# Minibinder mutations against an Activator of Hsp90 ATPase homologue

The target is the Activator of Hsp90 ATPase homologue 1/2-like C-terminal domain-containing protein from the Terrabacteria group.

Target sequence: MAADRVEREVLIEAPIEVVWAVITEPEHVKQWFADEAEIELRPGGRGELTFAGKATKKPIAVPIRIEAVEPPRRLAYRWMLPAGEEPRPGNSILVEFILAQEGENTRLQVVESGLQRMPWSDSEKQSYSADHADGWATHVESLRKYAPGVQASALS

Starting binder: MSEREREIARKKKRLYEIIDELLEEYPEEVRKDQKAQAMIASVHPAGGVAESALDTYLKIAEEFLEKVEEASR

Predicted starting complex, target first:
């Protein structure tokens, strides 16, 4: 049976306010995660992440629903949203970005959870979990590399 | 290239062709189907598909394409 959570933790050499901006502002999100991003940054806010054709030619727009905005320490949203229903545990997947100040740096934990309650087969859940573990490893490393450059060029 | 490597490449090519067809011909059907959306979104961000997920995703993609093609007739 697939694990309920996929998680990744890294230390980012940037101040927590910079990392917060990097995960919440669409112009930054486009540098490490999605090819396009729209985010209404408030609880209940709608958003959309568009992933353009790295392996395929056509982009896919993935809607998100913001669940929590607790600057500078926690952003949560749901994705894999049900058509025609409000997102909730059991019908969508929760993504959390949890930040903690660590000296001059930021400890980031990304947690994707709620997989066990999805109406999918065990093999489908296992495949999702394996792919998203690889995906988060890739994207979180991109974020780790990108964020310090924002500090170097943007802060005064 | 080994026979295993050729088989994996063939399956990946087929999967990506189906995803492109779905996104081109049935974008609203994809948008409305949680499992199809999850499969496609998993493939796009990583720039590929994990080999351990390939058979499962190919099955999802083939079954979904058949379903939407049947519904459109």
């Amino acid at each position: 049976m697939a694990a309920d959570r996929v998680e990744r933790e890294v230390l980012i050499e940037a101040p927590i306010e910079v990392v917060w901006a990097v995960i919440t502002e669409p112009e930054h999100v486009k540098q490490w995660f999605a090819d396009e991003a729209e985010i209404e940054l408030r609880p209940g806010g709608r958003g959309e992440l568009t992933f353009a054709g790295k392996a395929t030619k056509k982009p896919i727009a993935v809607p998100i629903r913001i669940e929590a905005v607790e600057p500078p320490r926690r952003l949560a949203y749901r994705w894999m949203l049900p058509a025609g229903e409000e997102p909730r545990p059991g019908n969508s997947i929760l993504v959390e970005f949890i930040l903690a100040q660590e000296g001059e740096n930021t400890r980031l934990q990304v947690v994707e959870s709620g997989l066990q309650r999805m109406p999918w087969s065990d093999s489908e859940k296992q495949s999702y979990s394996a792919d998203h573990a690889d995906g988060w490893a890739t994207h979180v490393e991109s974020l780790r590399k990108y964020a310090p450059g924002v500090q170097a060029s943007a802060l005064s | 290239m080994s026979e295993r490597e050729r088989e994996i490449a063939r399956k990946k090519k087929r999967l990506y062709e189906i995803i492109d067809e779905l996104l081109e011909e049935y974008p609203e059907e994809v948008r409305k189907d949680q499992k199809a959306q999850a499969m496609i979104a998993s493939v796009h961000p990583a720039g590929g598909v994990a080999e351990s997920a390939l058979d499962t995703y190919l099955k999802i993609a083939e079954e979904f394409l058949e379903k939407v093609e049947e519904a459109s007739r």

All complexes here are computer models, and the binding outcomes drawn from them are predictions, not measurements.

## The binder's loop and its flanking helices

The first mutant is Val49Ile, and it is predicted to bind as tightly as the starting design. Either side chain at this loop position only grazes the target's Asp131, so the extra carbon probably has little to grip. Valine stays.

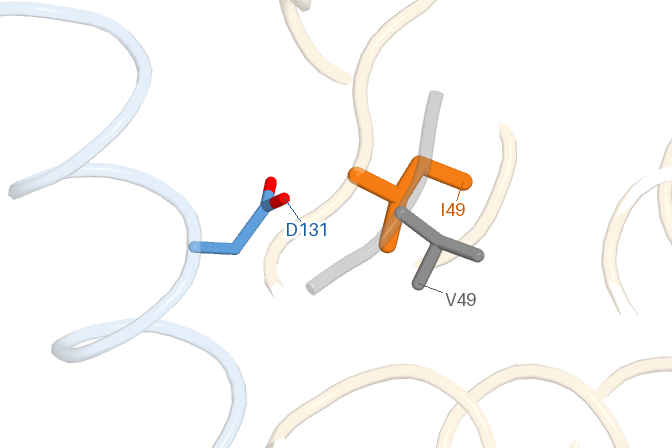
Val49Ile beside target Asp131, with the old side chain gray, the new one orange and target residues blue. Here and below, any dashes link polar atoms that lie close in one sampled model; some don't hold up in repeat predictions, and the text doesn't count them.

Versus the starting design, Gln34Ala is predicted to bind far worse. In helix 3, glutamine hydrogen-bonds to the backbone of target Met80 and Asn91 and rests against Met118. Alanine has neither the reach nor the polar tip for this, and the mutant yields no reliable bound arrangement. Glutamine is kept.

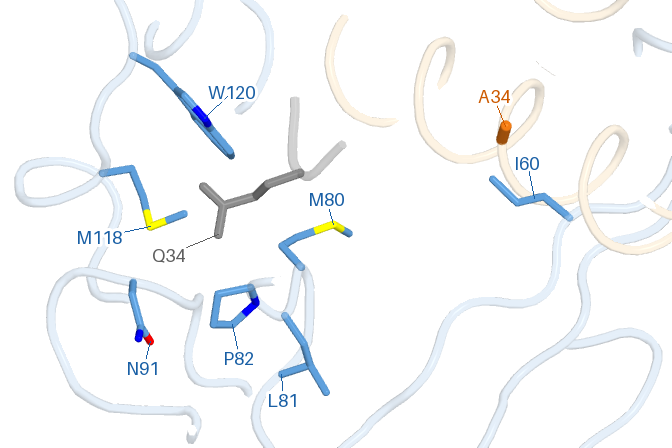
Gln34Ala, laid onto the earlier design's pose, near target Met80, Asn91 and Met118.

Bearing Thr56Tyr, the binder is expected to hold the target much less strongly. This helix 4 threonine lies against target Glu124 and Ser127 and hydrogen-bonds to the serine. The mutant cannot be placed on the target with confidence, perhaps because a ring is too large for the space, and it is dropped.

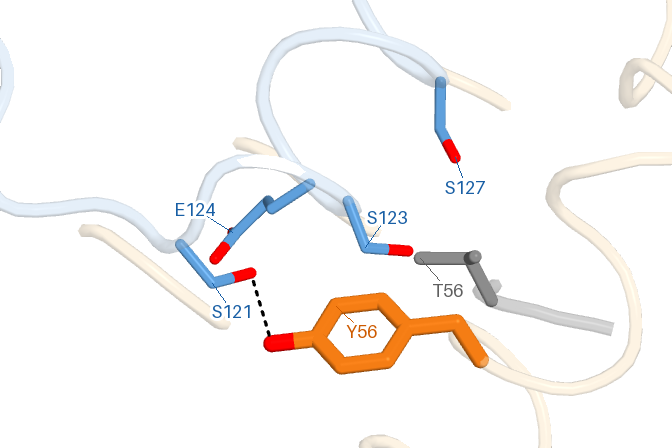
Thr56Tyr with target Ser121, Ser123, Glu124 and Ser127.

The Ile60Arg mutant should bind less avidly than the best design so far, according to the models. Arginine keeps this helix 4 position in contact with target Glu124 and adds a salt bridge to it. The contacts do not explain the loss, and isoleucine stays.

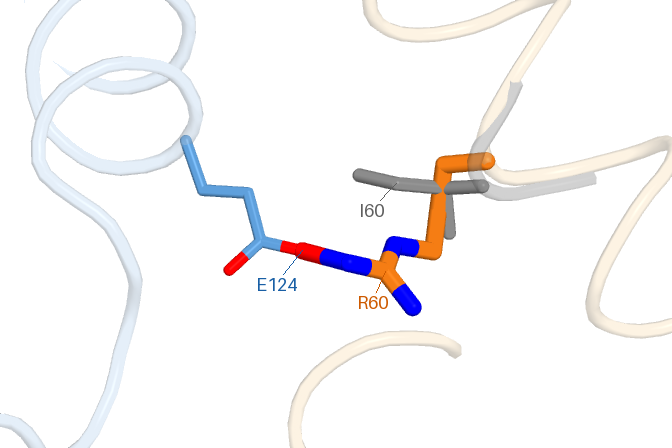
Ile60Arg beside target Glu124.

## Helix 3 and its neighbours

Under Lys35Tyr, predicted affinity hardly moves. The helix 3 lysine leans on target Trp120 and Glu124 and forms a salt bridge with the glutamate. Tyrosine touches both, trading the bridge for a hydrogen bond to the Glu124 backbone, while the binder's Ser42 switches its hydrogen bond from target His132 to Asp131. Lysine is retained.

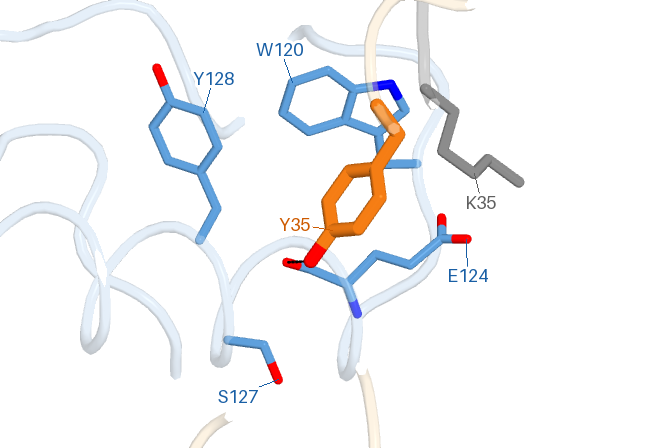
Lys35Tyr among target Trp120, Glu124, Ser127 and Tyr128.

Next come Lys35Phe and Ala46Gln together, giving a binder modelled to be about as tight as the best design so far. Phenylalanine meets target Trp120, Glu124 and Tyr128, and glutamine reaches Thr138 and His139 where alanine had no lasting partner. Both aromatic mutants suggest that packing can stand in for the salt bridge at 35. Neither mutation is kept.

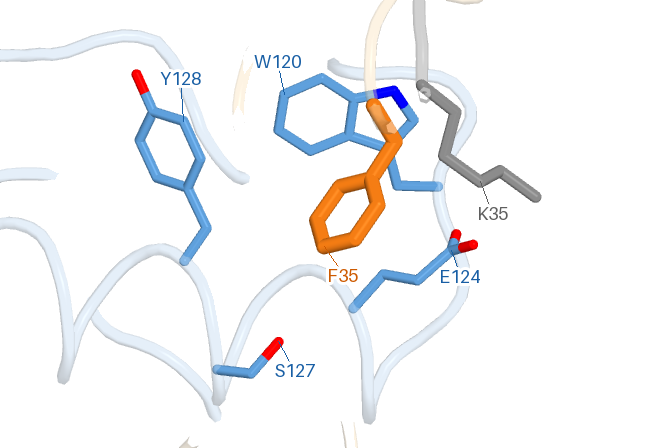
Lys35Phe among target Trp120, Glu124, Ser127 and Tyr128.

Compared with the best design so far, Gln34Tyr is predicted to bind worse and is discarded. The ring spreads over target Leu81, Pro82, Asn91, Met118 and Pro119, but glutamine's backbone hydrogen bonds disappear. Broader contact apparently does not make up for a poorer fit to these loops.

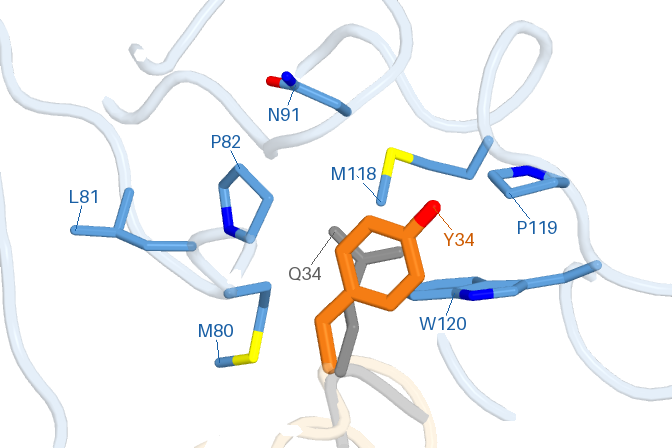
Gln34Tyr against target Leu81, Pro82, Asn91, Met118 and Pro119.

With Gln37Pro and Ala53Gln, the binder is expected to bind less strongly. Residue 37 only skims the target before and after, while Gln53 in helix 4 adds a hydrogen bond to target Ser127. The binder's Asp20 and Ala50 lose hydrogen bonds to target Lys58 and Asp131. Proline may distort helix 3, but the two effects cannot be separated, and both mutations are dropped.

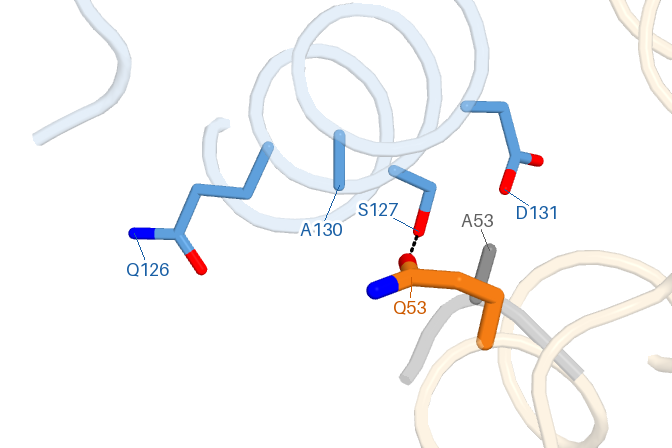
Ala53Gln near target Gln126, Ser127, Ala130 and Asp131.

The Gln34Trp and Ala38His mutant is also predicted to bind less avidly. Tryptophan lies on target Asn91, Pro119 and Trp120 without glutamine's hydrogen bonds. Histidine bonds to the target's Met80 backbone and keeps alanine's contacts with Met80 and Trp120, though not Tyr128. The result fits a dislike of rings at 34, although either mutation could be responsible. Neither is kept.

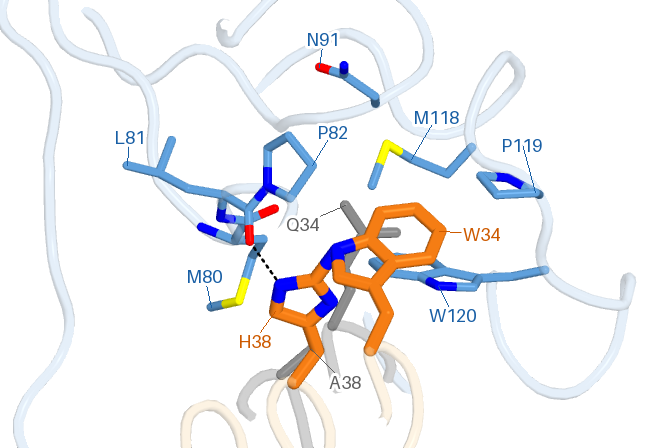
Gln34Trp and Ala38His near target Met80, Asn91, Pro119 and Trp120.

Under Ala38Met, computed affinity stays about level. Methionine still touches target Trp120 and Tyr128 and exchanges Met80 for Glu124. This largely hydrophobic patch seems to accept a longer flexible side chain without rewarding it, so alanine remains.

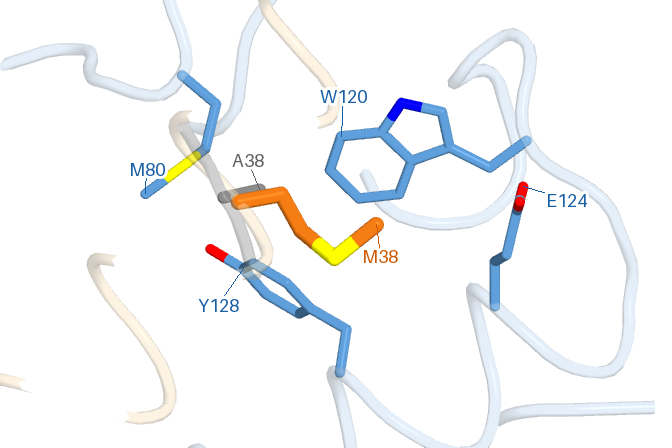
Ala38Met among target Met80, Trp120, Glu124 and Tyr128.

The pair Lys32Arg and Gln34Glu gives a binder predicted to be about as tight as the best design so far. Arginine in helix 2 settles on target Ala83, which lysine only brushed. Glutamate contacts target Met80 but lacks glutamine's hydrogen bonds. Size and shape may therefore matter more at 34 than those bonds, unless arginine is masking a loss. The pair is not adopted.

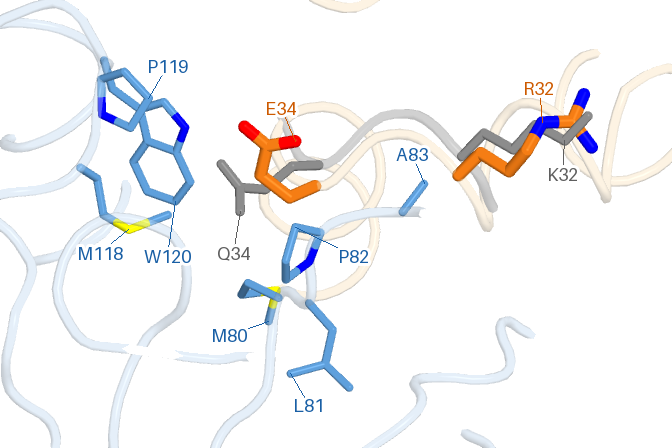
Lys32Arg and Gln34Glu near target Met80, Pro82 and Ala83.

## Helices 1 and 3 at the target's loops and strands

Versus the best design so far, Asp20Asn with Ala41Glu is predicted to bind better, and both are carried forward. In helix 1, Asn20 stays against target Thr56 and Lys57, but its hydrogen bonds go to the backbone of Ala55 and Lys57 rather than Lys57 and Lys58. In helix 3, Glu41 reaches target Val62 and Met80, which alanine hardly met, presumably using its methylene groups. The binder's Ile19, Leu23 and Glu24 lose packing contacts. Neither mutation can be credited alone.

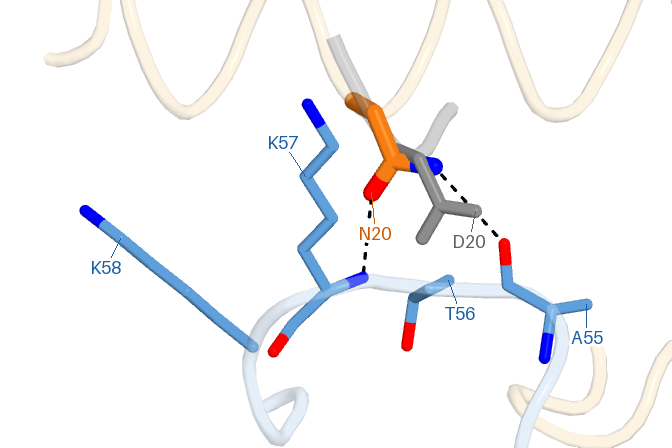
Asp20Asn beside target Ala55, Thr56, Lys57 and Lys58.

Bearing Pro45Phe, this new binder is expected to bind more strongly still, and the mutation is kept. In the preceding model, the helix 3 proline sits by target Phe51, Ala52, Thr56 and Ile60, with backbone hydrogen bonds to the loop from Lys54 to Thr56. Phenylalanine instead nestles among target Phe33, Phe51, Trp79, His132, Gly135, Trp136 and His139, and its backbone bonds to His139. Burying a ring in this aromatic pocket probably drives the gain. Helix 1 also recovers its lost packing.

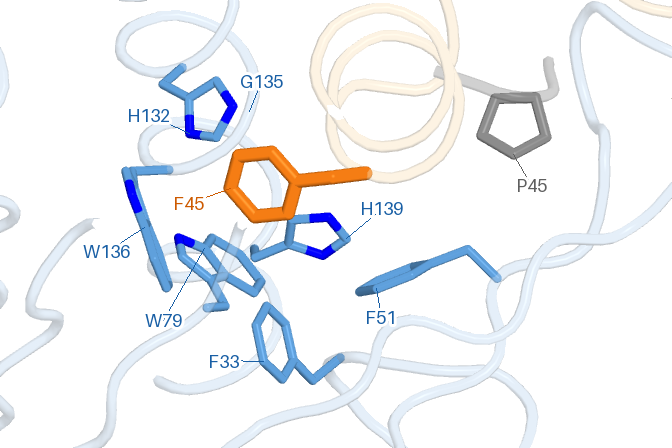
Pro45Phe among target Phe33, Phe51, Trp79, His132, Trp136 and His139, with the old binder laid onto the new pose.

The Gln37Tyr mutant should, by prediction, bind much as the best design so far does. Glutamine just grazes target Pro63, whereas tyrosine covers Ile60, Val62 and Met80 and hydrogen-bonds to the Ala61 backbone. However, the binder's Ala38 and Glu41 lose their contacts with target Met80 and Ile60, so the ring may mostly take over surface already in use. Glutamine stays.

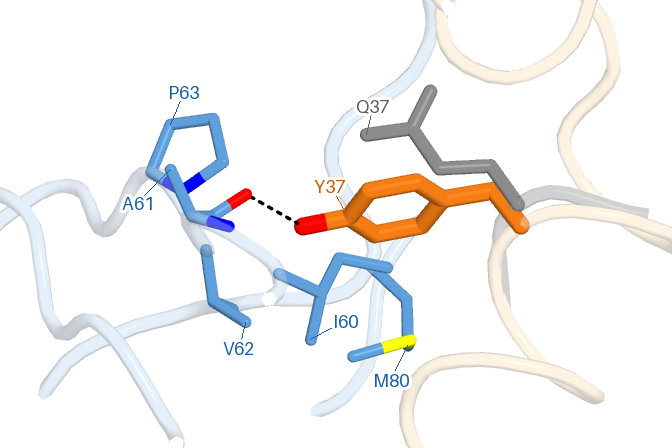
Gln37Tyr against target Ile60, Ala61, Val62, Pro63 and Met80.

## Helices 3 and 4 along the target's helix

Under Thr56Val, predicted affinity is essentially unchanged. Valine matches threonine's shape and its contacts with target Ser123, Glu124 and Ser127, but cannot hydrogen-bond to Ser127. Taken with the tyrosine mutant, this suggests that compactness matters more here than the hydroxyl. Threonine is retained.

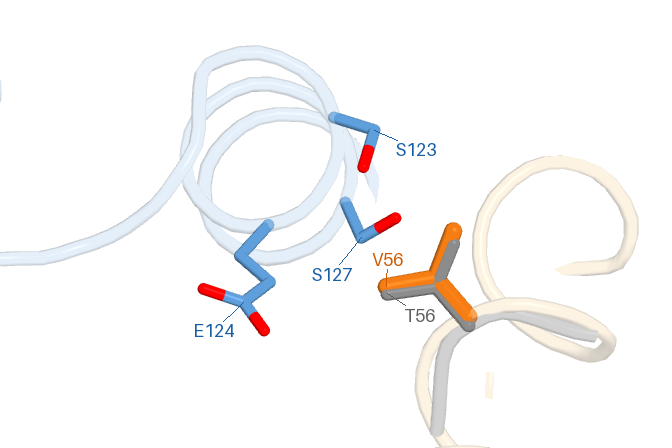
Thr56Val beside target Ser123, Glu124 and Ser127.

The mutation under evaluation is now Ser42Trp, and the result is a far looser binder in the models. The helix 3 serine hydrogen-bonds to target His132. Tryptophan gives that up and lies against target Met80, Trp120 and Tyr128, while the binder's Ala38 and Glu41 lose contact with target Met80 and Ile60. Its bulk probably crowds a closely fitted region, and it is rejected.

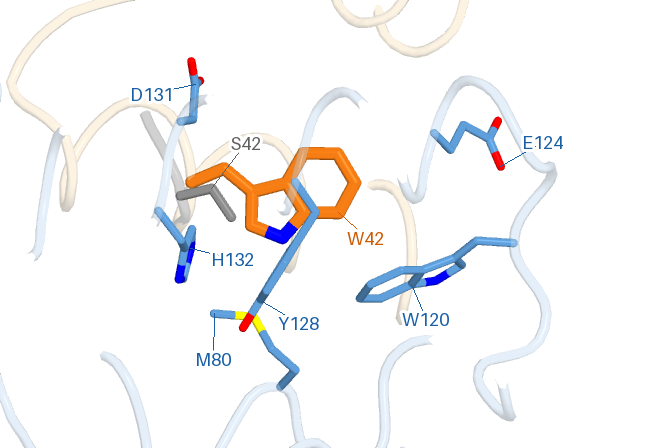
Ser42Trp among target Met80, Trp120, Tyr128 and His132.

Versus the best design so far, Tyr57Asp is predicted to bind better and is kept. The helix 4 tyrosine rests on target Ser127 and Asp131. Aspartate loses that packing and puts a negative charge near Asp131, which would normally be unfavorable. The binder's Ser42 and Ala50 gain contact with target His132 and Asp131, so removing the ring may let them settle, but the contacts do not clearly explain the gain.

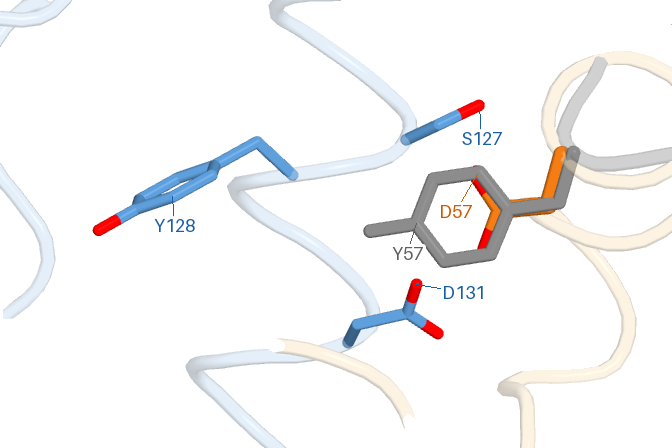
Tyr57Asp near target Ser127, Tyr128 and Asp131.

## What the target wants from a binder

The best design overall carries Asp20Asn, Ala41Glu, Pro45Phe and Tyr57Asp. It is predicted to bind far better than the starting design, with a confidently modelled interface.

Final binder: MSEREREIARKKKRLYEIINELLEEYPEEVRKDQKAQAMIESVHFAGGVAESALDTDLKIAEEFLEKVEEASR

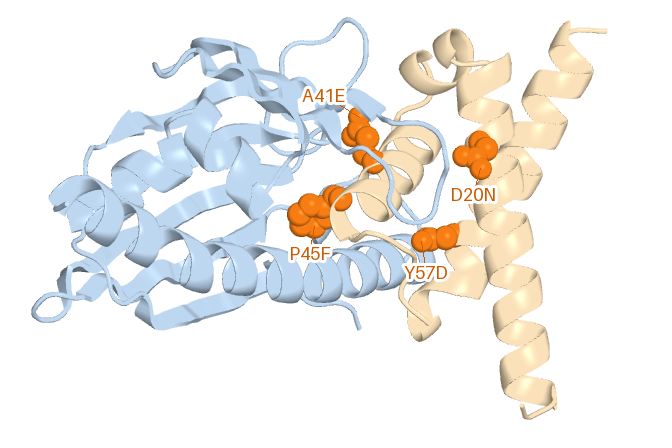
The final complex, with the target pale blue, the binder pale orange and side chains that differ from the start as orange spheres.

The predictions favor a binder anchored by helix 3. They call for phenylalanine at 45 to fill the target's aromatic pocket, a small polar residue at 42 facing target His132, and glutamine, or possibly glutamate, at 34 beside the target's Met80 loop. Position 35 accepts lysine or an aromatic ring against target Trp120 and Glu124, and 38 accepts alanine or methionine. Glu41, against target Ile60, Val62 and Met80, is favored together with Asn20, which bonds to the target's Lys57 backbone.

On either side, the models keep the binder's Tyr16, Ile19, Leu23 and Glu24 against the target loop from Ala55 to Lys58, and helix 4 against the target's helix. There they favor compact threonine or valine at 56, isoleucine over arginine at 60 and, for unclear reasons, aspartate over tyrosine at 57.

The predictions argue against alanine at 34, large rings at 34, 42 and 56, and possibly proline at 37. Added contacts and salt bridges do not by themselves raise predicted affinity, and the one ring that does so has a pocket to fill.